Binding this 3-hydroxyacyl-[acyl-carrier-protein] dehydratase from Dinghuibacter poses a mixed chemical problem. The site combines nonpolar side chains, strand backbone and charged groups, and a binder has to pay for whatever water it displaces from the polar parts.

Target sequence: MTLMDDFYRVSAHQLTDGLLQATLVFDPAHRIFEGHFPGQPVVPGVCMMQIVKELVEKYVLGTPTRLTHADAAKFLRMIDPRETASVEAEVRHENGKVVARLYSGDTVYFKYTATFKTR

Starting design, a 65-residue minibinder: NPEEFSGEELIFLWYVYGAAQLFMDKEEAREYVEDLDEMLKENLTEEDRKRVEEVKKKLEEVLSQ

This is the structural model for those sequences.
Amino acid sequence: MTLMDDFYRVSAHQLTDGLLQATLVFDPAHRIFEGHFPGQPVVPGVCMMQIVKELVEKYVLGTPTRLTHADAAKFLRMIDPRETASVEAEVRHENGKVVARLYSGDTVYFKYTATFKTR
Amino acid sequence: NPEEFSGEELIFLWYVYGAAQLFMDKEEAREYVEDLDEMLKENLTEEDRKRVEEVKKKLEEVLSQ
């Protein structure tokens, strides 16, 4: 199961010289938010990692991948989809290595460095 | 002489556990069980072995669906 077009959708994207820029829109009614957390929905950190993987699969490589190394995952601020329905993703991919962040304006929510292998 | 997991292995295990809980399908779960079985062949600390076994148990729950 994937999260794209279910937990979130991509409303805009552009890939230029190995840099993907994408706008993500969350579905605040999604069942994942019921478990994370009753009364206070937040985008789970694992979902942020999965979103980056899916963006790379769809817009950069065009093929399924598998996470092999997660060099760093920094969860800097919680995303409540009722307050922040949309965030920007910036994903740089080079030779299987991914450096990504999720942000909105001057607020950075997530920074991630990982290695994916094609399946 | 066992070496403790680095941040990379800990982040990886955390991702697999959470993915198994929230969105992983059976085919992917089978692949990660193989990965974890390879990790269990290494000379792990008792704590790191327990971590891998806990994640594997979560994957087995996916497979039993």

All structures and binding effects here are computational inferences, with nothing observed experimentally. Every edit is to the binder, and each mutant is built on and compared with the running best, initially the starting design.

## Mutant 1

With arginine in place of Trp14, computed binding holds level, and the edit is not kept. This first-helix tryptophan covers target Gly45, Val46, Met49 and Phe75, whereas arginine reaches only Phe75. A new salt bridge from binder Glu27 to target Arg119 may offset the lost packing.

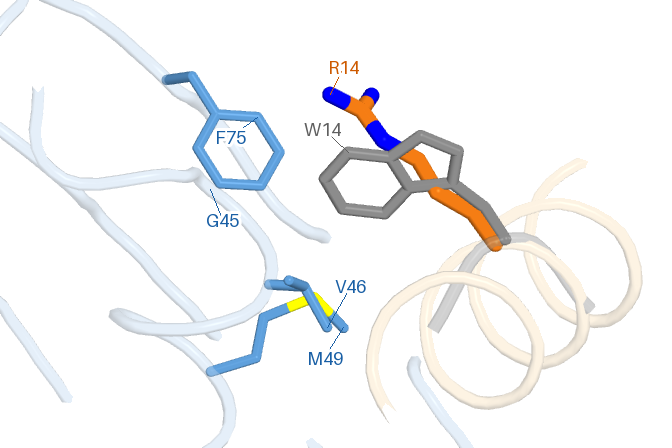
Arginine replacing Trp14 near target Gly45, Val46, Met49 and Phe75, with the old side chain gray, the new one orange and target residues blue. These views use one predicted model apiece and draw its polar contacts as dashes; the description keeps to bonds found in a majority of the models.

## Mutant 2

Glutamate in place of Phe12 and asparagine in place of Phe23 send computed binding far down. Phe12 only grazes the target, but Phe23, in the loop after the first helix, rests against target Leu3, Val46 and Gln50. Losing nonpolar surface is a plausible cause, though the mutant has no reliable pose to check.

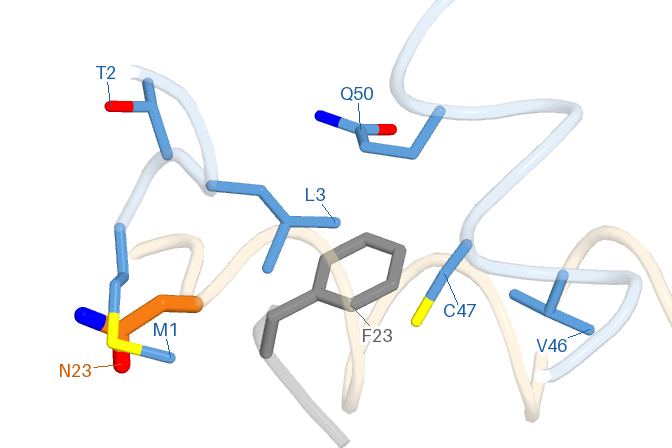
Asparagine replacing Phe23, overlaid on the earlier pose near target Leu3, Val46 and Gln50.

## Mutant 3

Isoleucine in place of Glu8 leaves computed binding about the same. Early in the first helix, Glu8 lies against target His69 and the like-charged Asp71. Isoleucine removes that repulsion but touches only His69, perhaps an even trade. Glu8 stays.

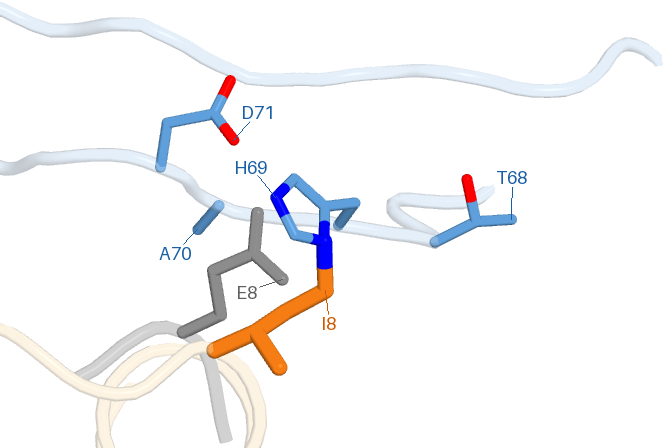
Isoleucine replacing Glu8 beside target His69 and Asp71.

## Mutant 4

Computed binding goes down sharply with methionine in place of Tyr15. The tyrosine packs against target Val46, Met49 and Leu67 and hydrogen-bonds to Gln50, while methionine retains only Met49. This spot appears to suit a broad ring with a polar tip.

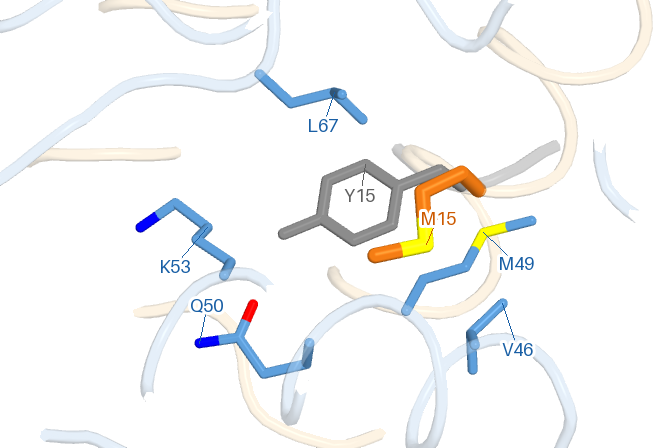
Methionine replacing Tyr15 among target Val46, Met49, Gln50 and Leu67.

## Mutant 5

Tyrosine in place of Phe23, with aspartate in place of Glu27, takes computed binding a long way down. Tyrosine keeps target Leu3 but loses Val46 and Gln50, and binder Leu22 leaves target His36. The hydroxyl may fit poorly, although shortening Glu27 also ends a faint contact with target Arg119.

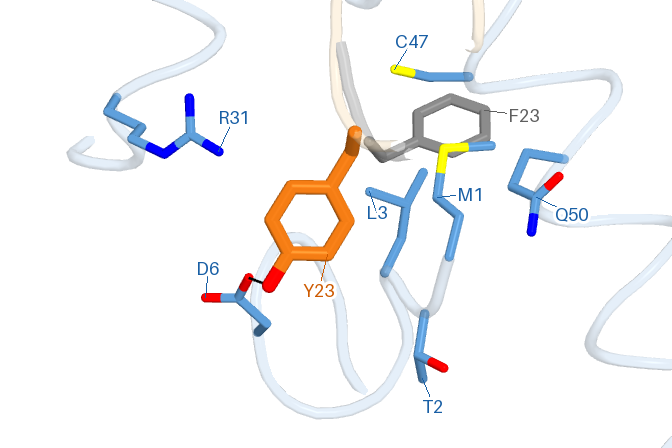
Tyrosine replacing Phe23 near target Leu3, Cys47 and Gln50.

## Mutant 6

For valine in place of Ile11 and phenylalanine in place of Leu22, computed binding goes down heavily. Ile11 spans target Ala70, Ala72 and Ala73; valine reaches only Ala70. Phenylalanine adds target Ile32 and Val46 to leucine's His36 and Pro44, but the backbone hydrogen bond to Arg31 goes, and binder Tyr15 loses Val46. Either underfilling or crowding could be responsible.

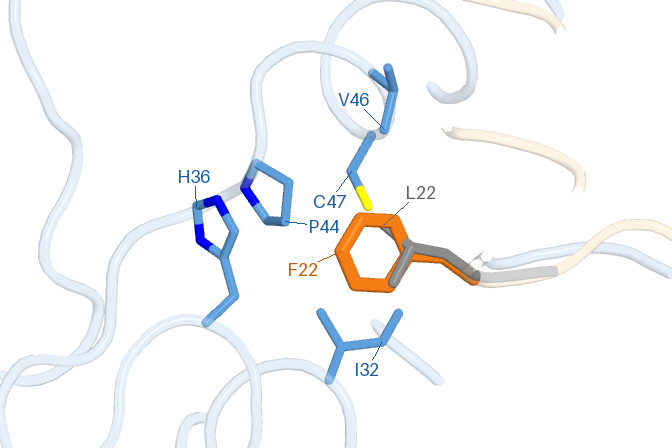
Phenylalanine replacing Leu22 near target Ile32, His36, Pro44 and Val46.

## Mutant 7

Histidine in place of Asp25 drives computed binding far down, leaving no dependable pose. This loop aspartate hardly meets target Met1, so its contacts do not explain the result.

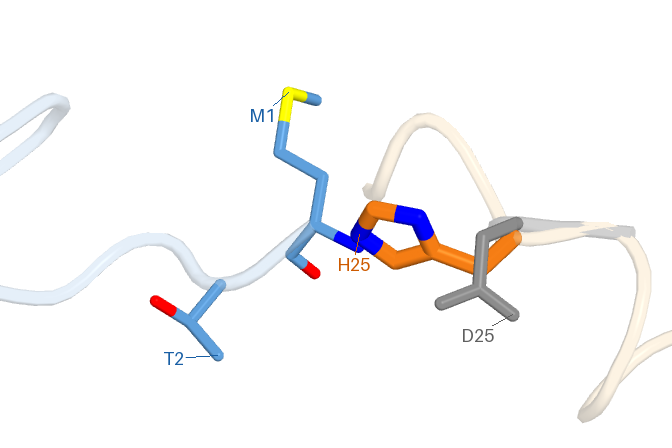
Histidine replacing Asp25, overlaid on the earlier pose near target Met1 and Thr2.

## Mutant 8

With isoleucine in place of Ala19 and aspartate in place of Glu31, computed binding goes down steeply. Aspartate preserves the salt bridge to target Arg119. Isoleucine reaches target Gln50 where alanine merely brushed Val46, but binder Tyr15 loses Val46 and binder Leu22 loses His36 and Pro44. The added bulk may prop the helix away, though the edits are not tested separately.

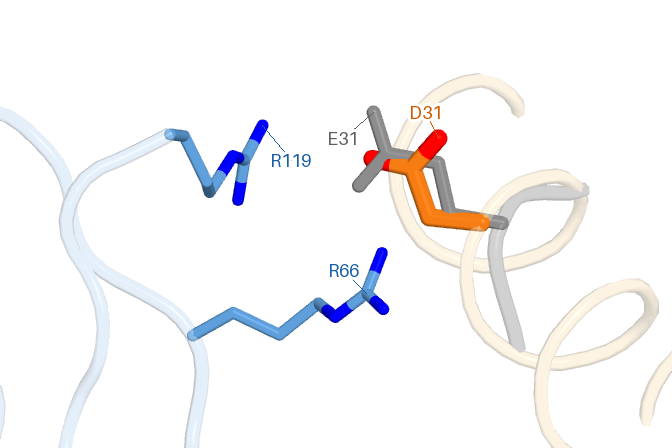
Aspartate replacing Glu31 near target Arg66 and Arg119.

## Mutant 9

Leucine in place of Tyr15 plus tyrosine in place of Glu28 brings computed binding far down. No trustworthy pose emerges. Leucine, like methionine, lacks the ring and hydroxyl of Tyr15, but removing an acid near target Lys53 could also contribute.

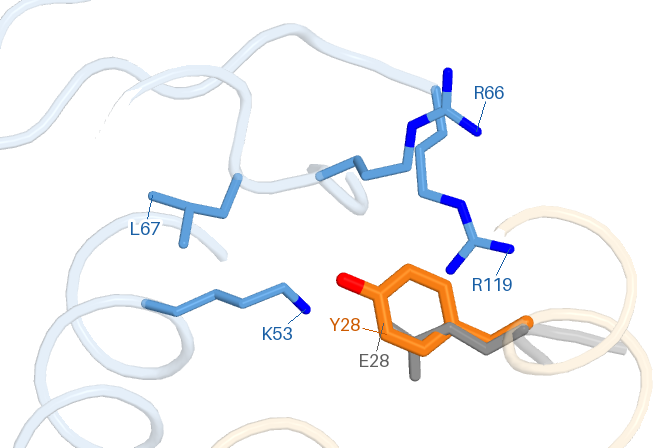
Tyrosine replacing Glu28, overlaid on the earlier pose near target Lys53 and Arg66.

## Mutant 10

Computed binding scarcely moves with valine in place of Gly7 and threonine in place of Glu8. Position 7 has no lasting target contact either way, and threonine, like isoleucine, touches only target His69. Neither edit is kept.

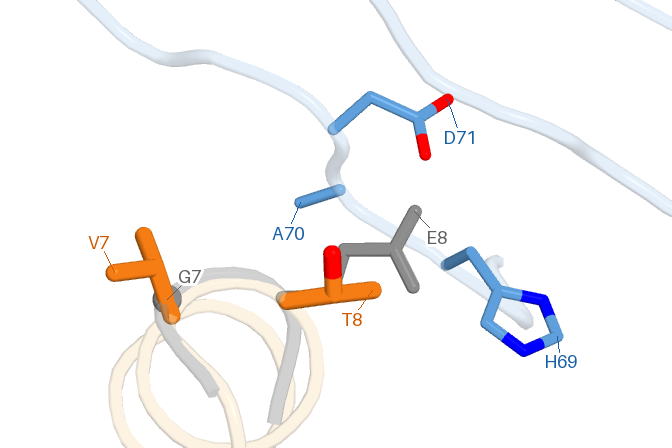
Valine replacing Gly7 and threonine replacing Glu8 near target His69, Ala70 and Asp71.

## Mutant 11

Given asparagine in place of Glu8 and methionine in place of Phe23, computed binding goes down. Asparagine keeps target His69, as the harmless edits there did. Methionine is the likelier cause: it trades the ring's usual partners for target Met1, and binder Leu22 loses target His36.

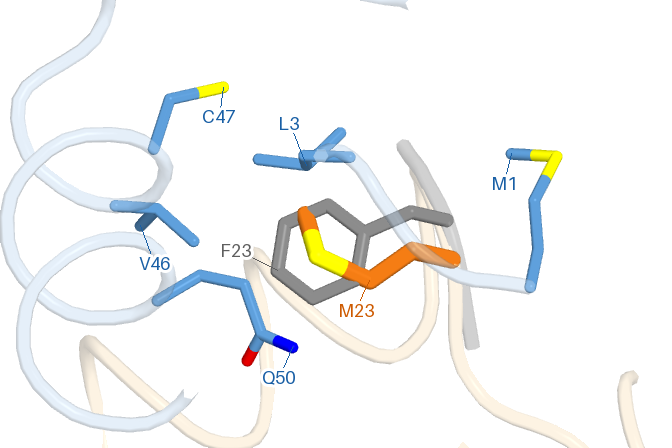
Methionine replacing Phe23 near target Met1, Leu3, Val46 and Gln50.

## Mutant 12

With valine in place of Phe12, computed binding goes up. The ring only skims target Leu67 and Ala70, whereas valine packs against Leu67 and His69. A compact side chain probably lets the first helix settle against this strand. This becomes the running best.

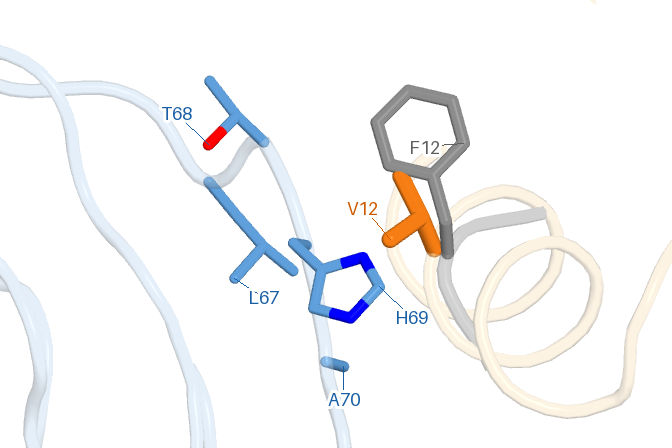
Valine replacing Phe12 beside target Leu67, His69 and Ala70.

## Mutant 13

Tryptophan in place of Phe23 pushes computed binding far down. It keeps phenylalanine's partners and adds target Cys47, while binder Tyr15 gains packing on target Gln50 and binder Glu8 loses target His69. The larger ring may shift the whole helix, so extra contact need not mean better fit.

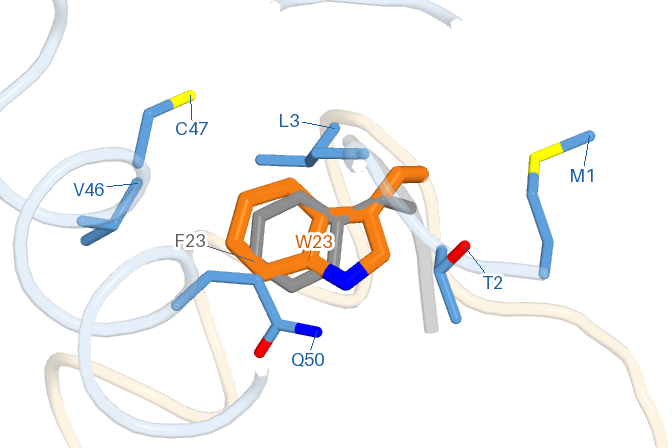
Tryptophan replacing Phe23 among target Leu3, Val46, Cys47 and Gln50.

## Mutant 14

Glutamine in place of Glu8 and aspartate in place of Glu28 leave computed binding essentially unchanged. Glutamine turns the repulsion with target Asp71 into a hydrogen bond but loses His69. Position 28, whose glutamate pairs with target Lys53 in the running best, switches to Arg119. These exchanges may cancel, and neither edit is kept.

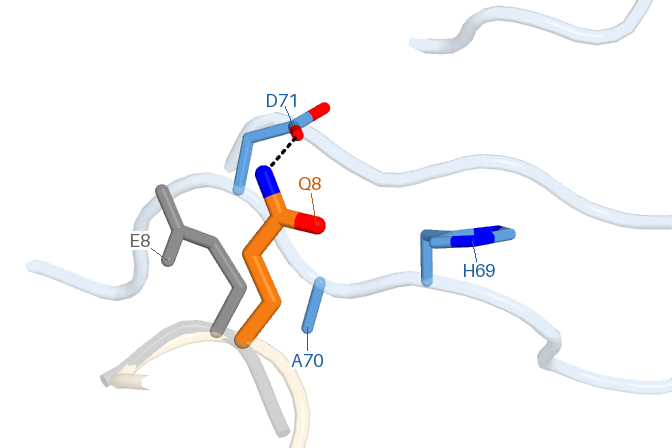
Glutamine replacing Glu8 beside target His69, Ala70 and Asp71.

## Mutant 15

Computed binding goes up with serine in place of Glu8 and lysine in place of Glu42. Serine hydrogen-bonds to target His69 and the backbone of Ala70, with no repulsion from Asp71. Since other neutral residues brought no gain, these bonds are the more plausible explanation. Position 42 makes no persistent target contact, but its charge reversal could still matter. Both edits join the running best.

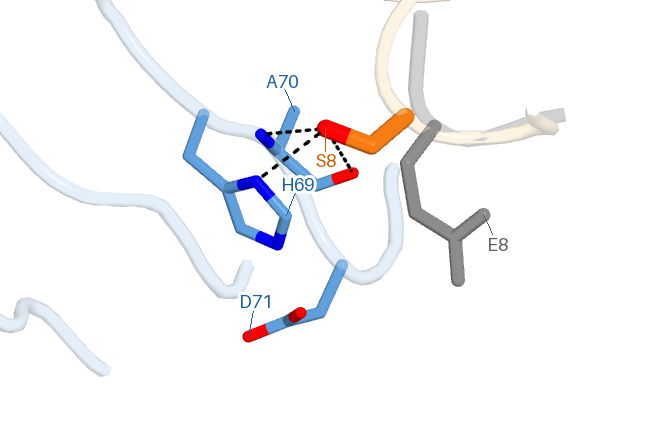
Serine replacing Glu8 beside target His69, Ala70 and Asp71.

## Mutant 16

With leucine in place of Phe23, computed binding goes down by a wide margin. Leucine touches target Met1, Leu3 and Gln50 but misses Val46. Alongside the tryptophan result, this suggests that shape matters here beyond hydrophobicity.

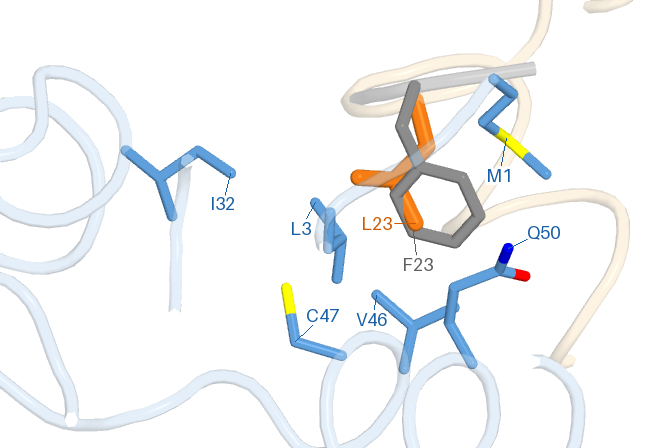
Leucine replacing Phe23 near target Met1, Leu3, Val46 and Gln50.

## Mutant 17

Tyrosine in place of Glu27 and valine in place of Tyr32, both in the second helix, send computed binding steeply down. Valine's side chain cannot reproduce the hydrogen bond from Tyr32 to the backbone of target Leu67, and an acid near target Arg119 is also gone. Without a credible pose, the cause stays uncertain.

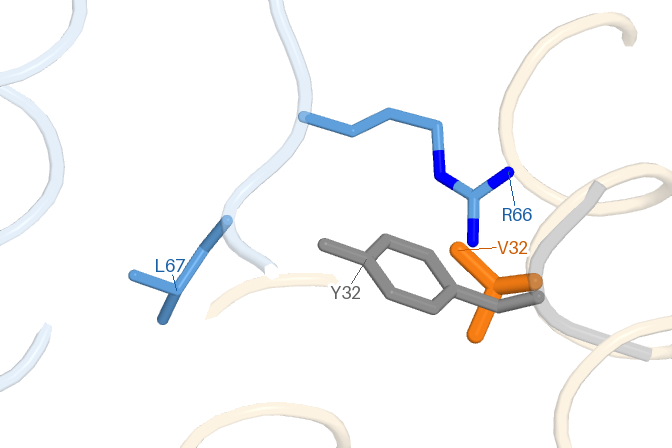
Valine replacing Tyr32, overlaid on the earlier pose near target Arg66 and Leu67.

## Mutant 18

Computed binding goes down with isoleucine in place of Ser8 and alanine in place of Trp14. Isoleucine touches target His69 and Ala70 without serine's hydrogen bonds, and alanine leaves tryptophan's patch uncovered. Since arginine was tolerated at 14, the lost bonds could account for much of the drop.

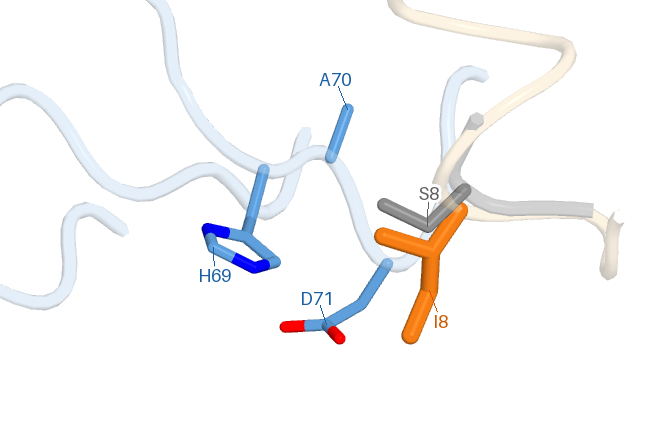
Isoleucine replacing Ser8 beside target His69, Ala70 and Asp71.

## Mutant 19

With leucine in place of Phe5 and proline in place of Asp25, computed binding goes up. Neither residue at position 5 holds a target contact, and proline trades packing on target Met1 for a glancing touch on Thr2. Contacts do not explain the gain, though proline might stiffen the loop carrying Phe23. Both edits enter the running best.

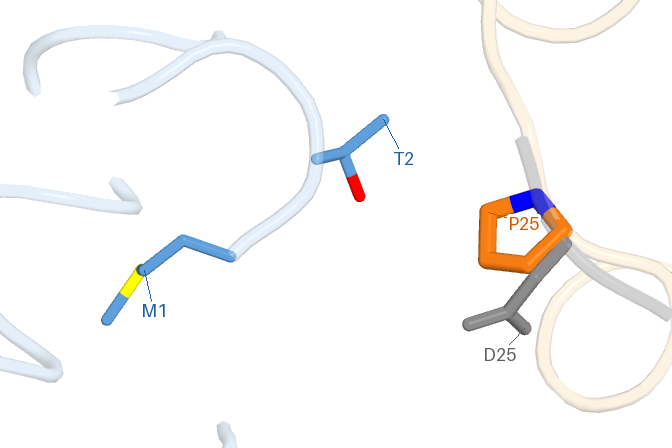
Proline replacing Asp25 near target Met1 and Thr2.

## What the target asks of a binder

The best design overall is mutant 19, carrying Leu5, Ser8, Val12, Pro25 and Lys42. Its predicted binding is far above the starting design's, and its interface is modelled with confidence.

Final design: NPEELSGSELIVLWYVYGAAQLFMPKEEAREYVEDLDEMLKKNLTEEDRKRVEEVKKKLEEVLSQ

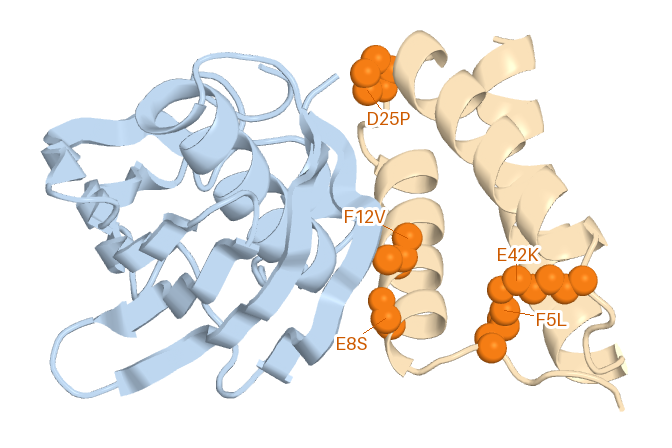
The final complex, with the target pale blue, the binder pale orange and side chains that differ from the start as orange spheres.

At the center, the predictions favor binder Tyr15 and Phe23 around target Val46 and Gln50. Tyr15 supplies both packing and a hydrogen bond, and every mutant replacing either ring lowers computed binding. Binder Trp14 covers target Met49 and Phe75 but tolerates arginine.

Along the target strand, they favor compact residues: valine at 12 and, less cleanly isolated, a hydrogen-bonding serine at 8. Binder Ile11, Ala19 and Leu22 look best left at their present size, though each is changed only in a pair.

On the second helix, the modelled interface has binder Glu27 and Glu31 pairing with target Arg119, Glu28 with Lys53 and Asp35 with Arg66, while binder Tyr32 bonds to the backbone of target Leu67. The predictions argue against replacing Tyr15 with a nonaromatic residue, reshaping Phe23, putting histidine at 25, or adding bulk just to make more contact.